The target is a bacterial DUF433 domain-containing protein.

Target sequence: MAARSAAGPSLHDLASLVPEVRTVSSRAVIHSDPEILGGTPVFVGTRVPAQALIDYFEGGHSLVEFLEDFPSVKREQAIAALELAKEALLSGATASR

Starting binder sequence: MSRAQIERVLANVVELARSEGLSEAETEEVRSEAEAETYRLLGSGRGLSPLAIRQVITDDAFDLIDRLKAEAANQ

Structure prediction before any mutation:
């Protein structure tokens, strides 16, 4: 579903999530559970490895393809994971002290 | 993707189905669907890596396993 209409989430949606937007960045979008794939990090609520999203991009595939192949993953979860990856990349030198 | 890689994917979904308590008939259903989907992806021309195919098949298998368990619980 490509959004070509008005802005995405309403201001009411953002207002209800504003205190959690920064917390959702630190909230588990990705979760490790020893009973799920031996503790492999997965998207919360799924058994889809977070690595699968990265593997798709490395293979030249799109976010749309990923979401179609892994329908249990919501678009907003994939975007949130990409934001976490971006933050890690941009702060990577300080993280390796 | 080699034949050995395909057999490993199928063995993995069989192991998952058995660990979830599925019957032998249900386990064979999971295996058969995984095999069909693997060959569909290989024939699709999309160029998915063997790892990507394994990940898709494993997720599909989990979904089918969940549905079969729910159906048994509702019978």
């Amino acid at each position: 579903m490509a959004a070509r209409s008005a802005a995405g989430p309403s201001l009411h949606d953002l207002a209800s999530l504003v205190p959690e937007v920064r917390t959702v960045s630190s909230r588990a979008v990705i979760h490790s559970d020893p009973e799920i794939l031996g503790g492999t990090p997965v998207f919360v609520g799924t058994r889809v490895p977070a690595q699968a999203l990265i593997d798709y991009f490395e293979g030249g595939h799109s976010l749309v393809e990923f979401l179609e192949d892994f329908p249990s993953v919501k678009r907003e979860q994939a975007i949130a994971a990409l934001e976490l990856a971006k933050e890690a990349l941009l702060s990577g030198a300080t993280a390796s002290r | 993707m080699s034949r050995a890689q395909i057999e490993r994917v199928l063995a993995n979904v069989v192991e998952l189905a058995r660990s979830e308590g599925l019957s032998e008939a249900e386990t064979e259903e999971v295996r058969s669907e995984a095999e069909a989907e693997t060959y569909r992806l290989l024939g699709s021309g999309r160029g998915l890596s063997p790892l990507a195919i394994r990940q898709v098949i494993t997720d599909d298998a989990f979904d089918l396993i969940d549905r079969l368990k729910a159906e048994a619980a509702n019978q």

The structures here are computed models, so every effect on binding is a prediction rather than a measurement.

## Round 1: L51F and D66S

Replacing two residues in the binder's helix 3, L51F and D66S, gives a large predicted loss. Originally, L51 grazes target D55 and D66 forms a salt bridge with target R47. The variant has no reliable bound position. Serine cannot preserve the charge pair, and phenylalanine may be too bulky, but their effects cannot be separated. The starting design remains the parent sequence.

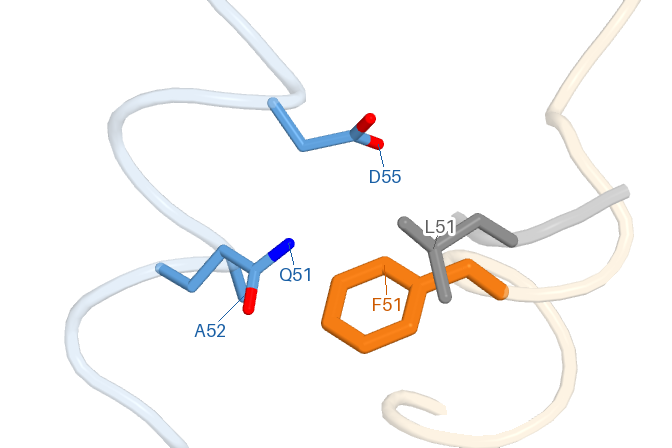
L51F near target Q51, A52 and D55, with the old side chain gray, the new one orange and target residues blue. Only one of the repeated predictions is pictured each time, with dashes for its possible hydrogen bonds; the discussion ignores those that don't recur across predictions.

## Round 2: V56L and F62L

With V56L and F62L, both in helix 3, the modelled interface improves. Each leucine keeps its predecessor's partners: target D69 and F70 for position 56, and target L37 and R47 for position 62. Leucine reaches farther than valine and is smaller than phenylalanine, so the helix may settle differently.

Binder L51 and Q55 now pack against target D55, and the backbone of binder S49 hydrogen-bonds to target H61. Meanwhile, binder L48, Q55 and D59 lose packing with target Y56, F70 and V48, respectively. Both replacements enter the parent sequence.

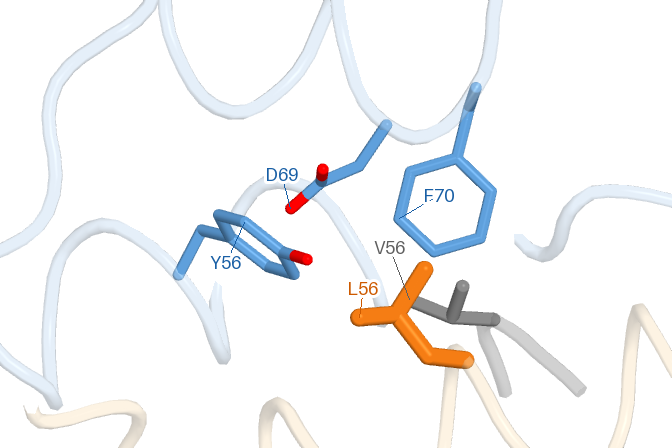
V56L beside target Y56, D69 and F70.

## Round 3: L48I and L51A

The pair L48I and L51A is expected to make a much weaker binder. In the parent sequence, loop residue L48 brushes target Y56, H61, E65 and D69, while L51 rests against target D55. The variant cannot be placed with confidence. Alanine may be too short to maintain that packing, and isoleucine's branch near the backbone may disturb the loop. Neither is kept.

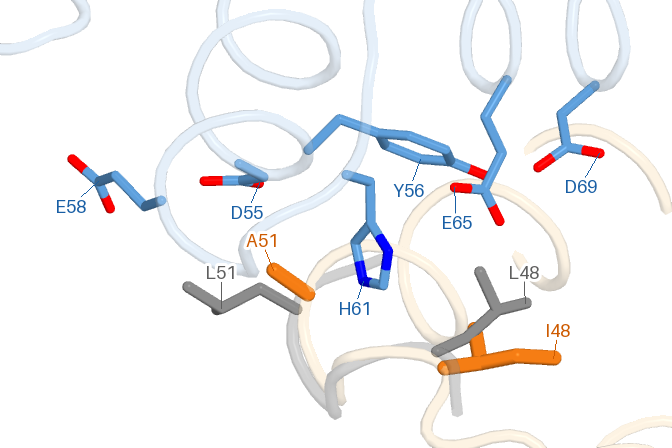
L51A and L48I laid onto the earlier pose, near target D55, Y56, H61, E65 and D69.

## Round 4: L48N and Q55W

Combining L48N in the loop with Q55W in helix 3 brings a large predicted loss. Tryptophan keeps glutamine's packing on target A52 and D55 and its hydrogen bond to D55, and also reaches target P49 and Q51. Binder L16 gains contact with target L37. However, N48 only skims target H61, and binder R46 loses its salt bridge to target E65. A loosened loop may outweigh the added packing. The parent sequence stands.

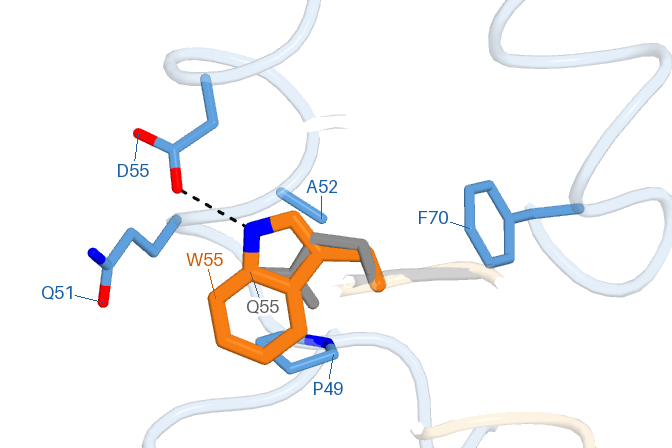
Q55W among target P49, Q51, A52, D55 and F70.

## Round 5: L48V and L56I

The modelled interface deteriorates sharply with L48V and L56I, and both are discarded. The light loop contacts of L48 and the packing of L56 on target D69 and F70 give way to an uncertain binding arrangement. Both new residues are hydrophobic but branch at the beta carbon, suggesting that shape matters as well as hydrophobicity.

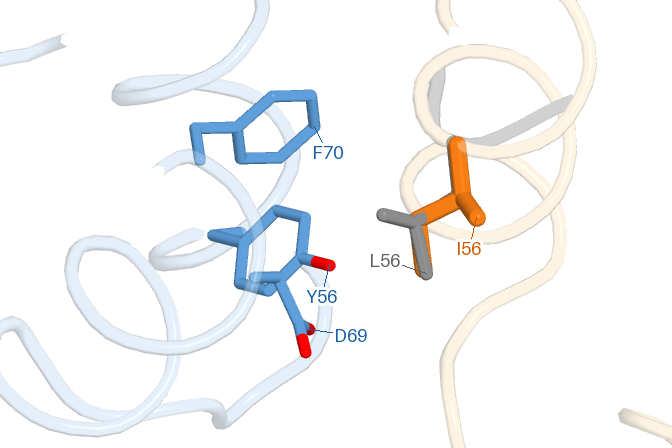
L56I laid onto the earlier pose, beside target Y56, D69 and F70.

## Round 6: A52I and Q55H

A predicted gain follows from A52I and Q55H in helix 3. Alanine packs only on target Y56, whereas the larger isoleucine also reaches target D55. Histidine retains glutamine's packing on target A52 and D55 and its hydrogen bond to D55, while adding contact with target P49. Fuller coverage of this helical patch plausibly outweighs the loss of the backbone hydrogen bond from binder S49 to target H61. The two replacements are carried forward together.

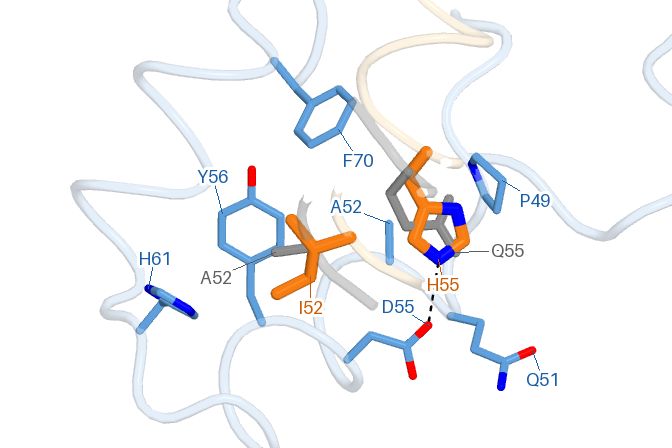
Q55H and A52I beside target P49, A52, D55 and Y56.

## Round 7: R46A and H55I

Introducing R46A and H55I causes a large predicted loss. Loop residue R46 forms salt bridges with target E65 and D69, but alanine finds no stable partner. Isoleucine cannot supply histidine's hydrogen bond to target D55, and instead lies against target F57 and L82 as the binder adopts another orientation. The removed polar interactions probably help specify where it sits. The parent sequence is retained.

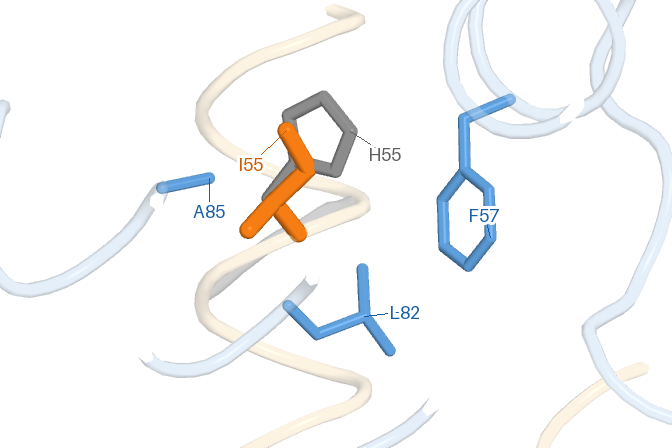
H55I near target F57, L82 and A85, with the old binder laid onto the new pose.

## Round 8: I52Y and L56I

A much weaker binder is expected from I52Y and L56I. In the parent sequence, I52 covers target D55 and Y56, and L56 meets target D69 and F70. The variant yields no dependable model of the complex. Tyrosine may crowd its site, though L56I also accompanied the loss in round 5 and could be responsible. Both are dropped.

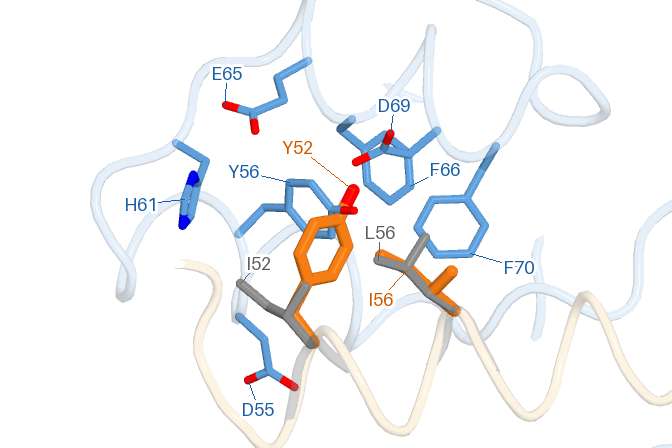
I52Y and L56I laid onto the earlier pose, near target D55, Y56, D69 and F70.

## Round 9: E20A and L62F

With E20A and L62F, predicted binding is essentially unchanged. Position 20, in helix 1, has no persistent target contact as either residue. Phenylalanine at 62 packs on target L37 and R47 just as leucine does, although binder D63 loses its salt bridge to target R47. This site appears to accept either hydrophobic side chain. The parent sequence keeps E20 and L62.

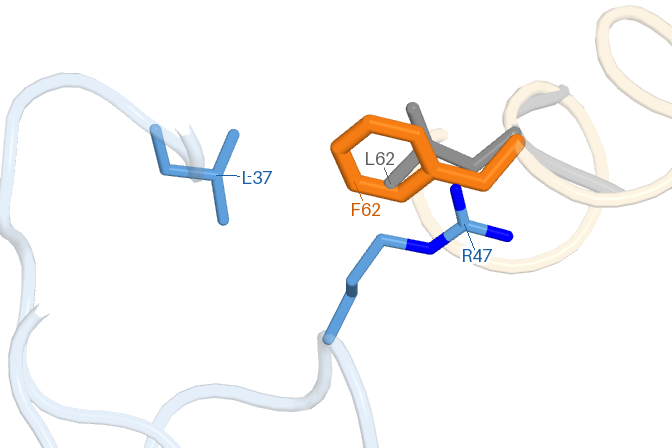
L62F against target L37 and R47.

## Round 10: L48I and D59E

Together, L48I and D59E make the modelled interface deteriorate greatly. Isoleucine lightly touches target H61 and E65, as leucine does, and glutamate preserves aspartate's packing on target F70. Binder I52 even gains contact with target H61. These contacts do not explain the result, and neither replacement is adopted.

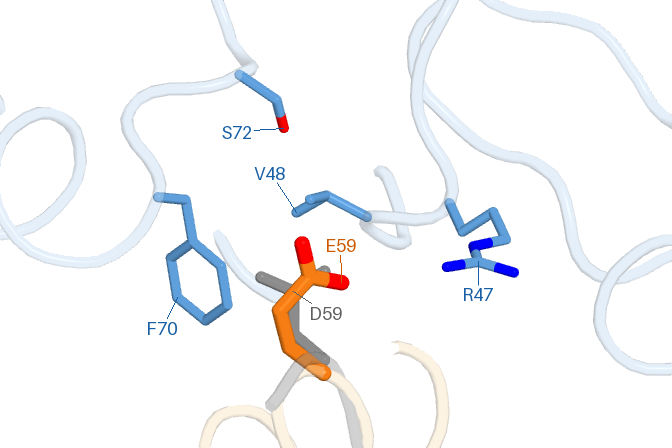
D59E near target R47, V48, F70 and S72.

## Round 11: L62I and D66I

The helix 3 replacements L62I and D66I produce a large predicted loss. I62 still packs on target L37 and R47, but I66 merely brushes the arginine with which D66 forms a salt bridge. Losing that charge pair is a plausible cause, consistent with D66S in round 1, though neither round isolates it. The parent sequence is unchanged.

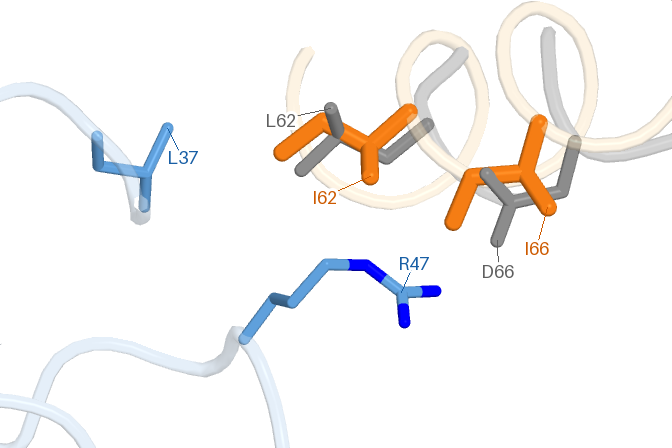
L62I and D66I beside target L37 and R47.

## Round 12: H55A and L62F

The variant carrying H55A and L62F is expected to be a far weaker binder and is set aside. Alanine touches target P49 and F70, but gives up histidine's packing on target A52 and D55 and the hydrogen bond to D55. F62 retains target L37 and R47. Because L62F was tolerated in round 9, H55A is the likelier cause.

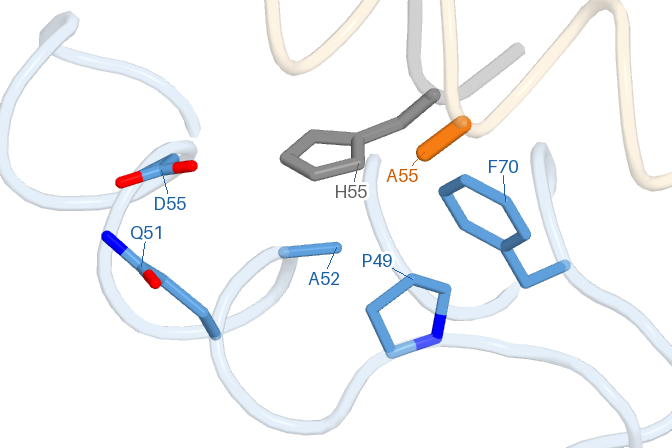
H55A among target P49, Q51, A52, D55 and F70.

## Round 13: G47A and L62R

A large predicted loss accompanies G47A and L62R. In the parent sequence, the backbone of loop residue G47 hydrogen-bonds to target H61, and L62 packs on target L37 and R47. No trustworthy placement emerges for the variant. Alanine may restrict a loop shape that glycine permits, while arginine would bring positive charge close to target R47. Neither is retained.

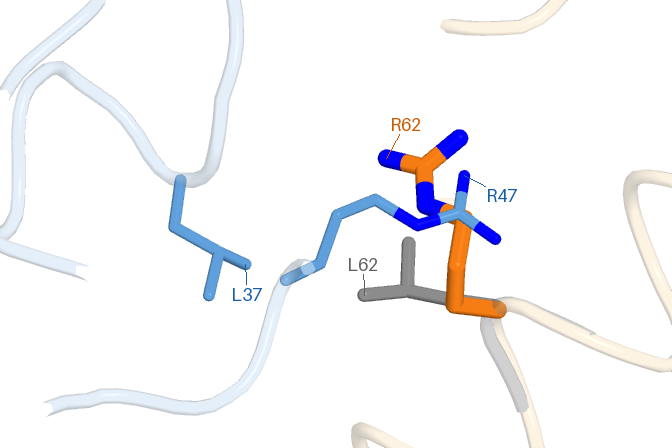
L62R laid onto the earlier pose, near target L37 and R47.

## Round 14: L48I and L62M

With L48I and L62M, the modelled interface deteriorates, though less severely than in round 10. I48 keeps a faint contact with target H61 but no longer reaches target E65. Methionine occupies leucine's place against target L37 and R47. The recurrence of L48I in predicted losses casts suspicion on it, but methionine's flexibility could also carry a cost. The parent sequence stays.

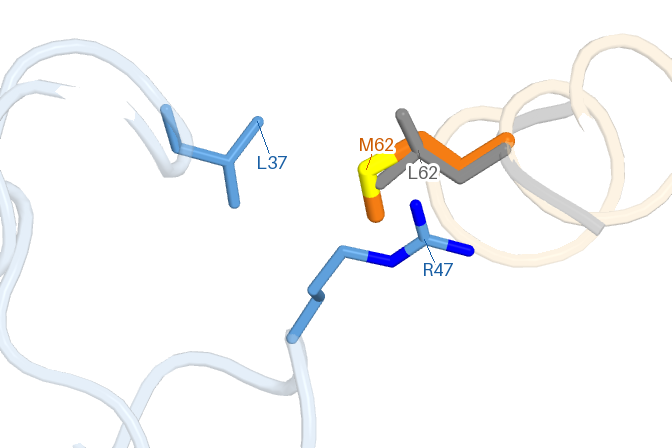
L62M against target L37 and R47.

## Round 15: R46L and L56Y

Making R46L and L56Y is expected to give a much weaker binder. Leucine cannot reproduce the salt bridges from R46 to target E65 and D69, and tyrosine may overfill the space L56 occupies against target D69 and F70. The variant's position on the target is unresolved, so both explanations are tentative. Both replacements are rejected.

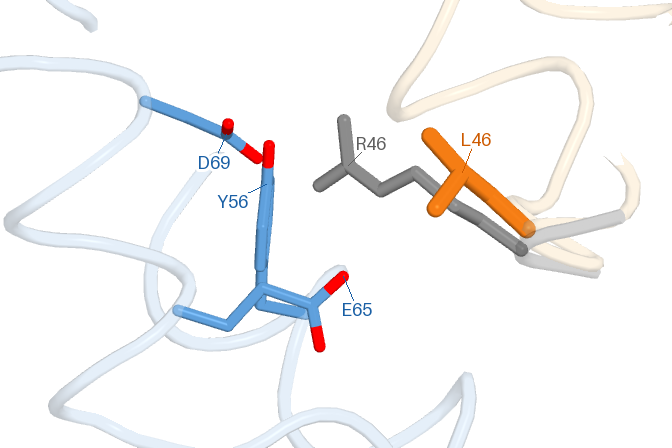
R46L laid onto the earlier pose, near target Y56, E65 and D69.

## Round 16: H55I and D59W

For H55I with D59W, the predicted loss is large. Position 55 leaves target P49, A52 and D55 for target F57 and L82, while position 59 leaves target F70 for target L82, E83 and K86. Round 7 also relocated the binder and shares H55I, suggesting that isoleucine here favors a different, more hydrophobic patch. The parent sequence keeps H55 and D59.

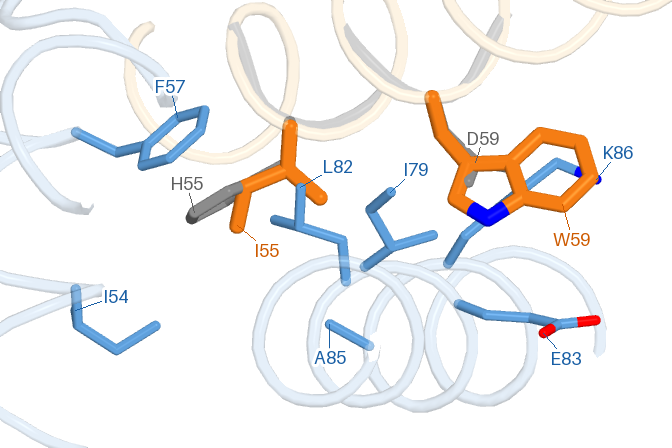
H55I and D59W near target F57, L82, E83 and K86, with the old binder laid onto the new pose.

## Round 17: I52N and L56T

The modelled interface deteriorates markedly under I52N and L56T. The original side chains lay nonpolar surface against target D55, Y56, D69 and F70. Their more polar replacements probably cover the aromatic rings less well, and no convincing bound arrangement is found. I52 and L56 stay in place.

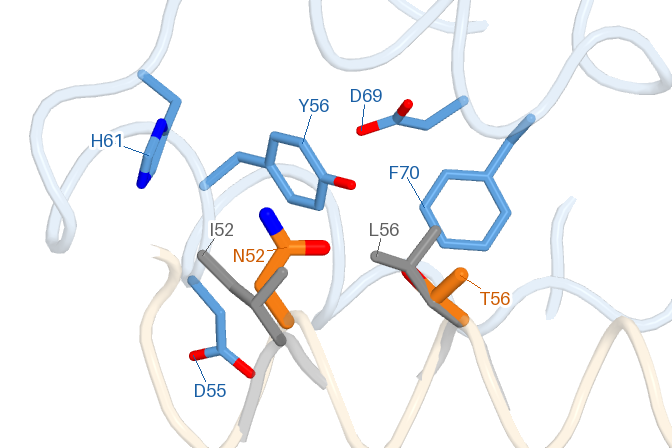
I52N and L56T laid onto the earlier pose, near target D55, Y56, D69 and F70.

## Round 18: D59F and L62N

D59F and L62N lead to a large predicted loss. Phenylalanine extends the packing at 59 from target F70 to target V48 and P71. Asparagine at 62, however, keeps only target R47 and loses target L37, and the salt bridge from binder D63 to target R47 disappears. These losses may outweigh the new aromatic contacts. Neither replacement is carried forward.

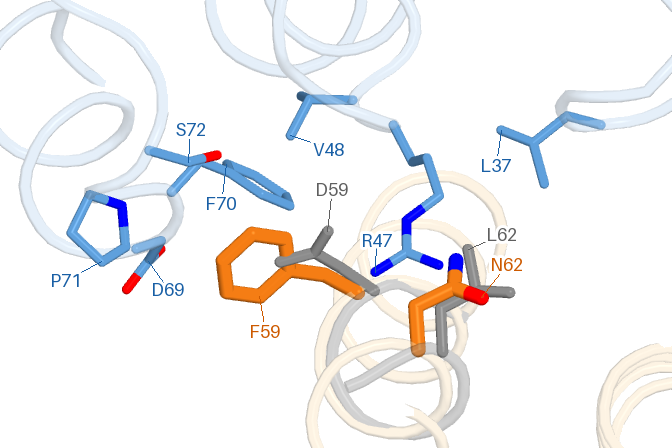
D59F and L62N near target L37, R47, V48, F70 and P71.

## Round 19: R46K and H55R

With R46K and H55R, the design is expected to be a far weaker binder. R46 bridges target E65 and D69, and H55 fits against target P49, A52 and D55, but the variant lacks a well-defined position. Although both new residues could pair with acidic groups, lysine may not span two as arginine does, and arginine may be too long for position 55. The parent sequence holds.

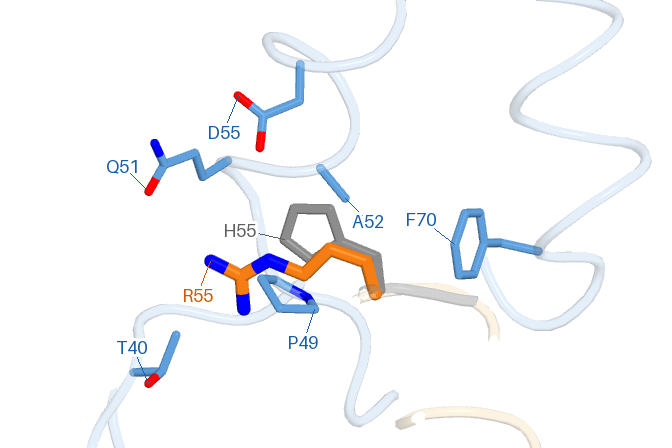
H55R laid onto the earlier pose, near target P49, Q51, A52, D55 and F70.

## What the predictions favor

The best design comes from round 6 and carries A52I, Q55H, V56L and F62L. Its interface is modelled with confidence and represents a large predicted gain over the start.

Final binder sequence: MSRAQIERVLANVVELARSEGLSEAETEEVRSEAEAETYRLLGSGRGLSPLIIRHLITDDALDLIDRLKAEAANQ

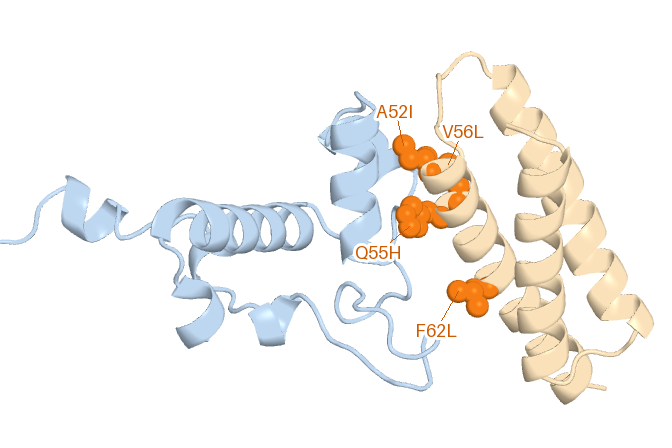
The final complex, with the target pale blue, the binder pale orange and side chains that differ from the start as orange spheres.

The predictions favor a binder that presents medium-sized hydrophobic side chains along helix 3: L51 against target D55, I52 against target D55 and Y56, L56 against target D69 and F70, and leucine or phenylalanine at 62 against target L37 and R47. Position 55 suits histidine, which combines packing on target P49 and A52 with a hydrogen bond to target D55. Aspartate remains preferred at 59, beside target F70.

Complementary charges flank this core. Binder R46 pairs with target E65 and D69, while binder D63 and D66 pair with target R47. In the loop, the models favor keeping G47, whose backbone bonds to target H61, and L48, despite its light contacts.

Because every round pairs two replacements, individual preferences remain inferences. The predictions argue against removing the flanking charges, putting polar residues at 52, 56 or 62, giving up the hydrogen bond at 55, or assuming that extra bulk or a similar side chain will fit.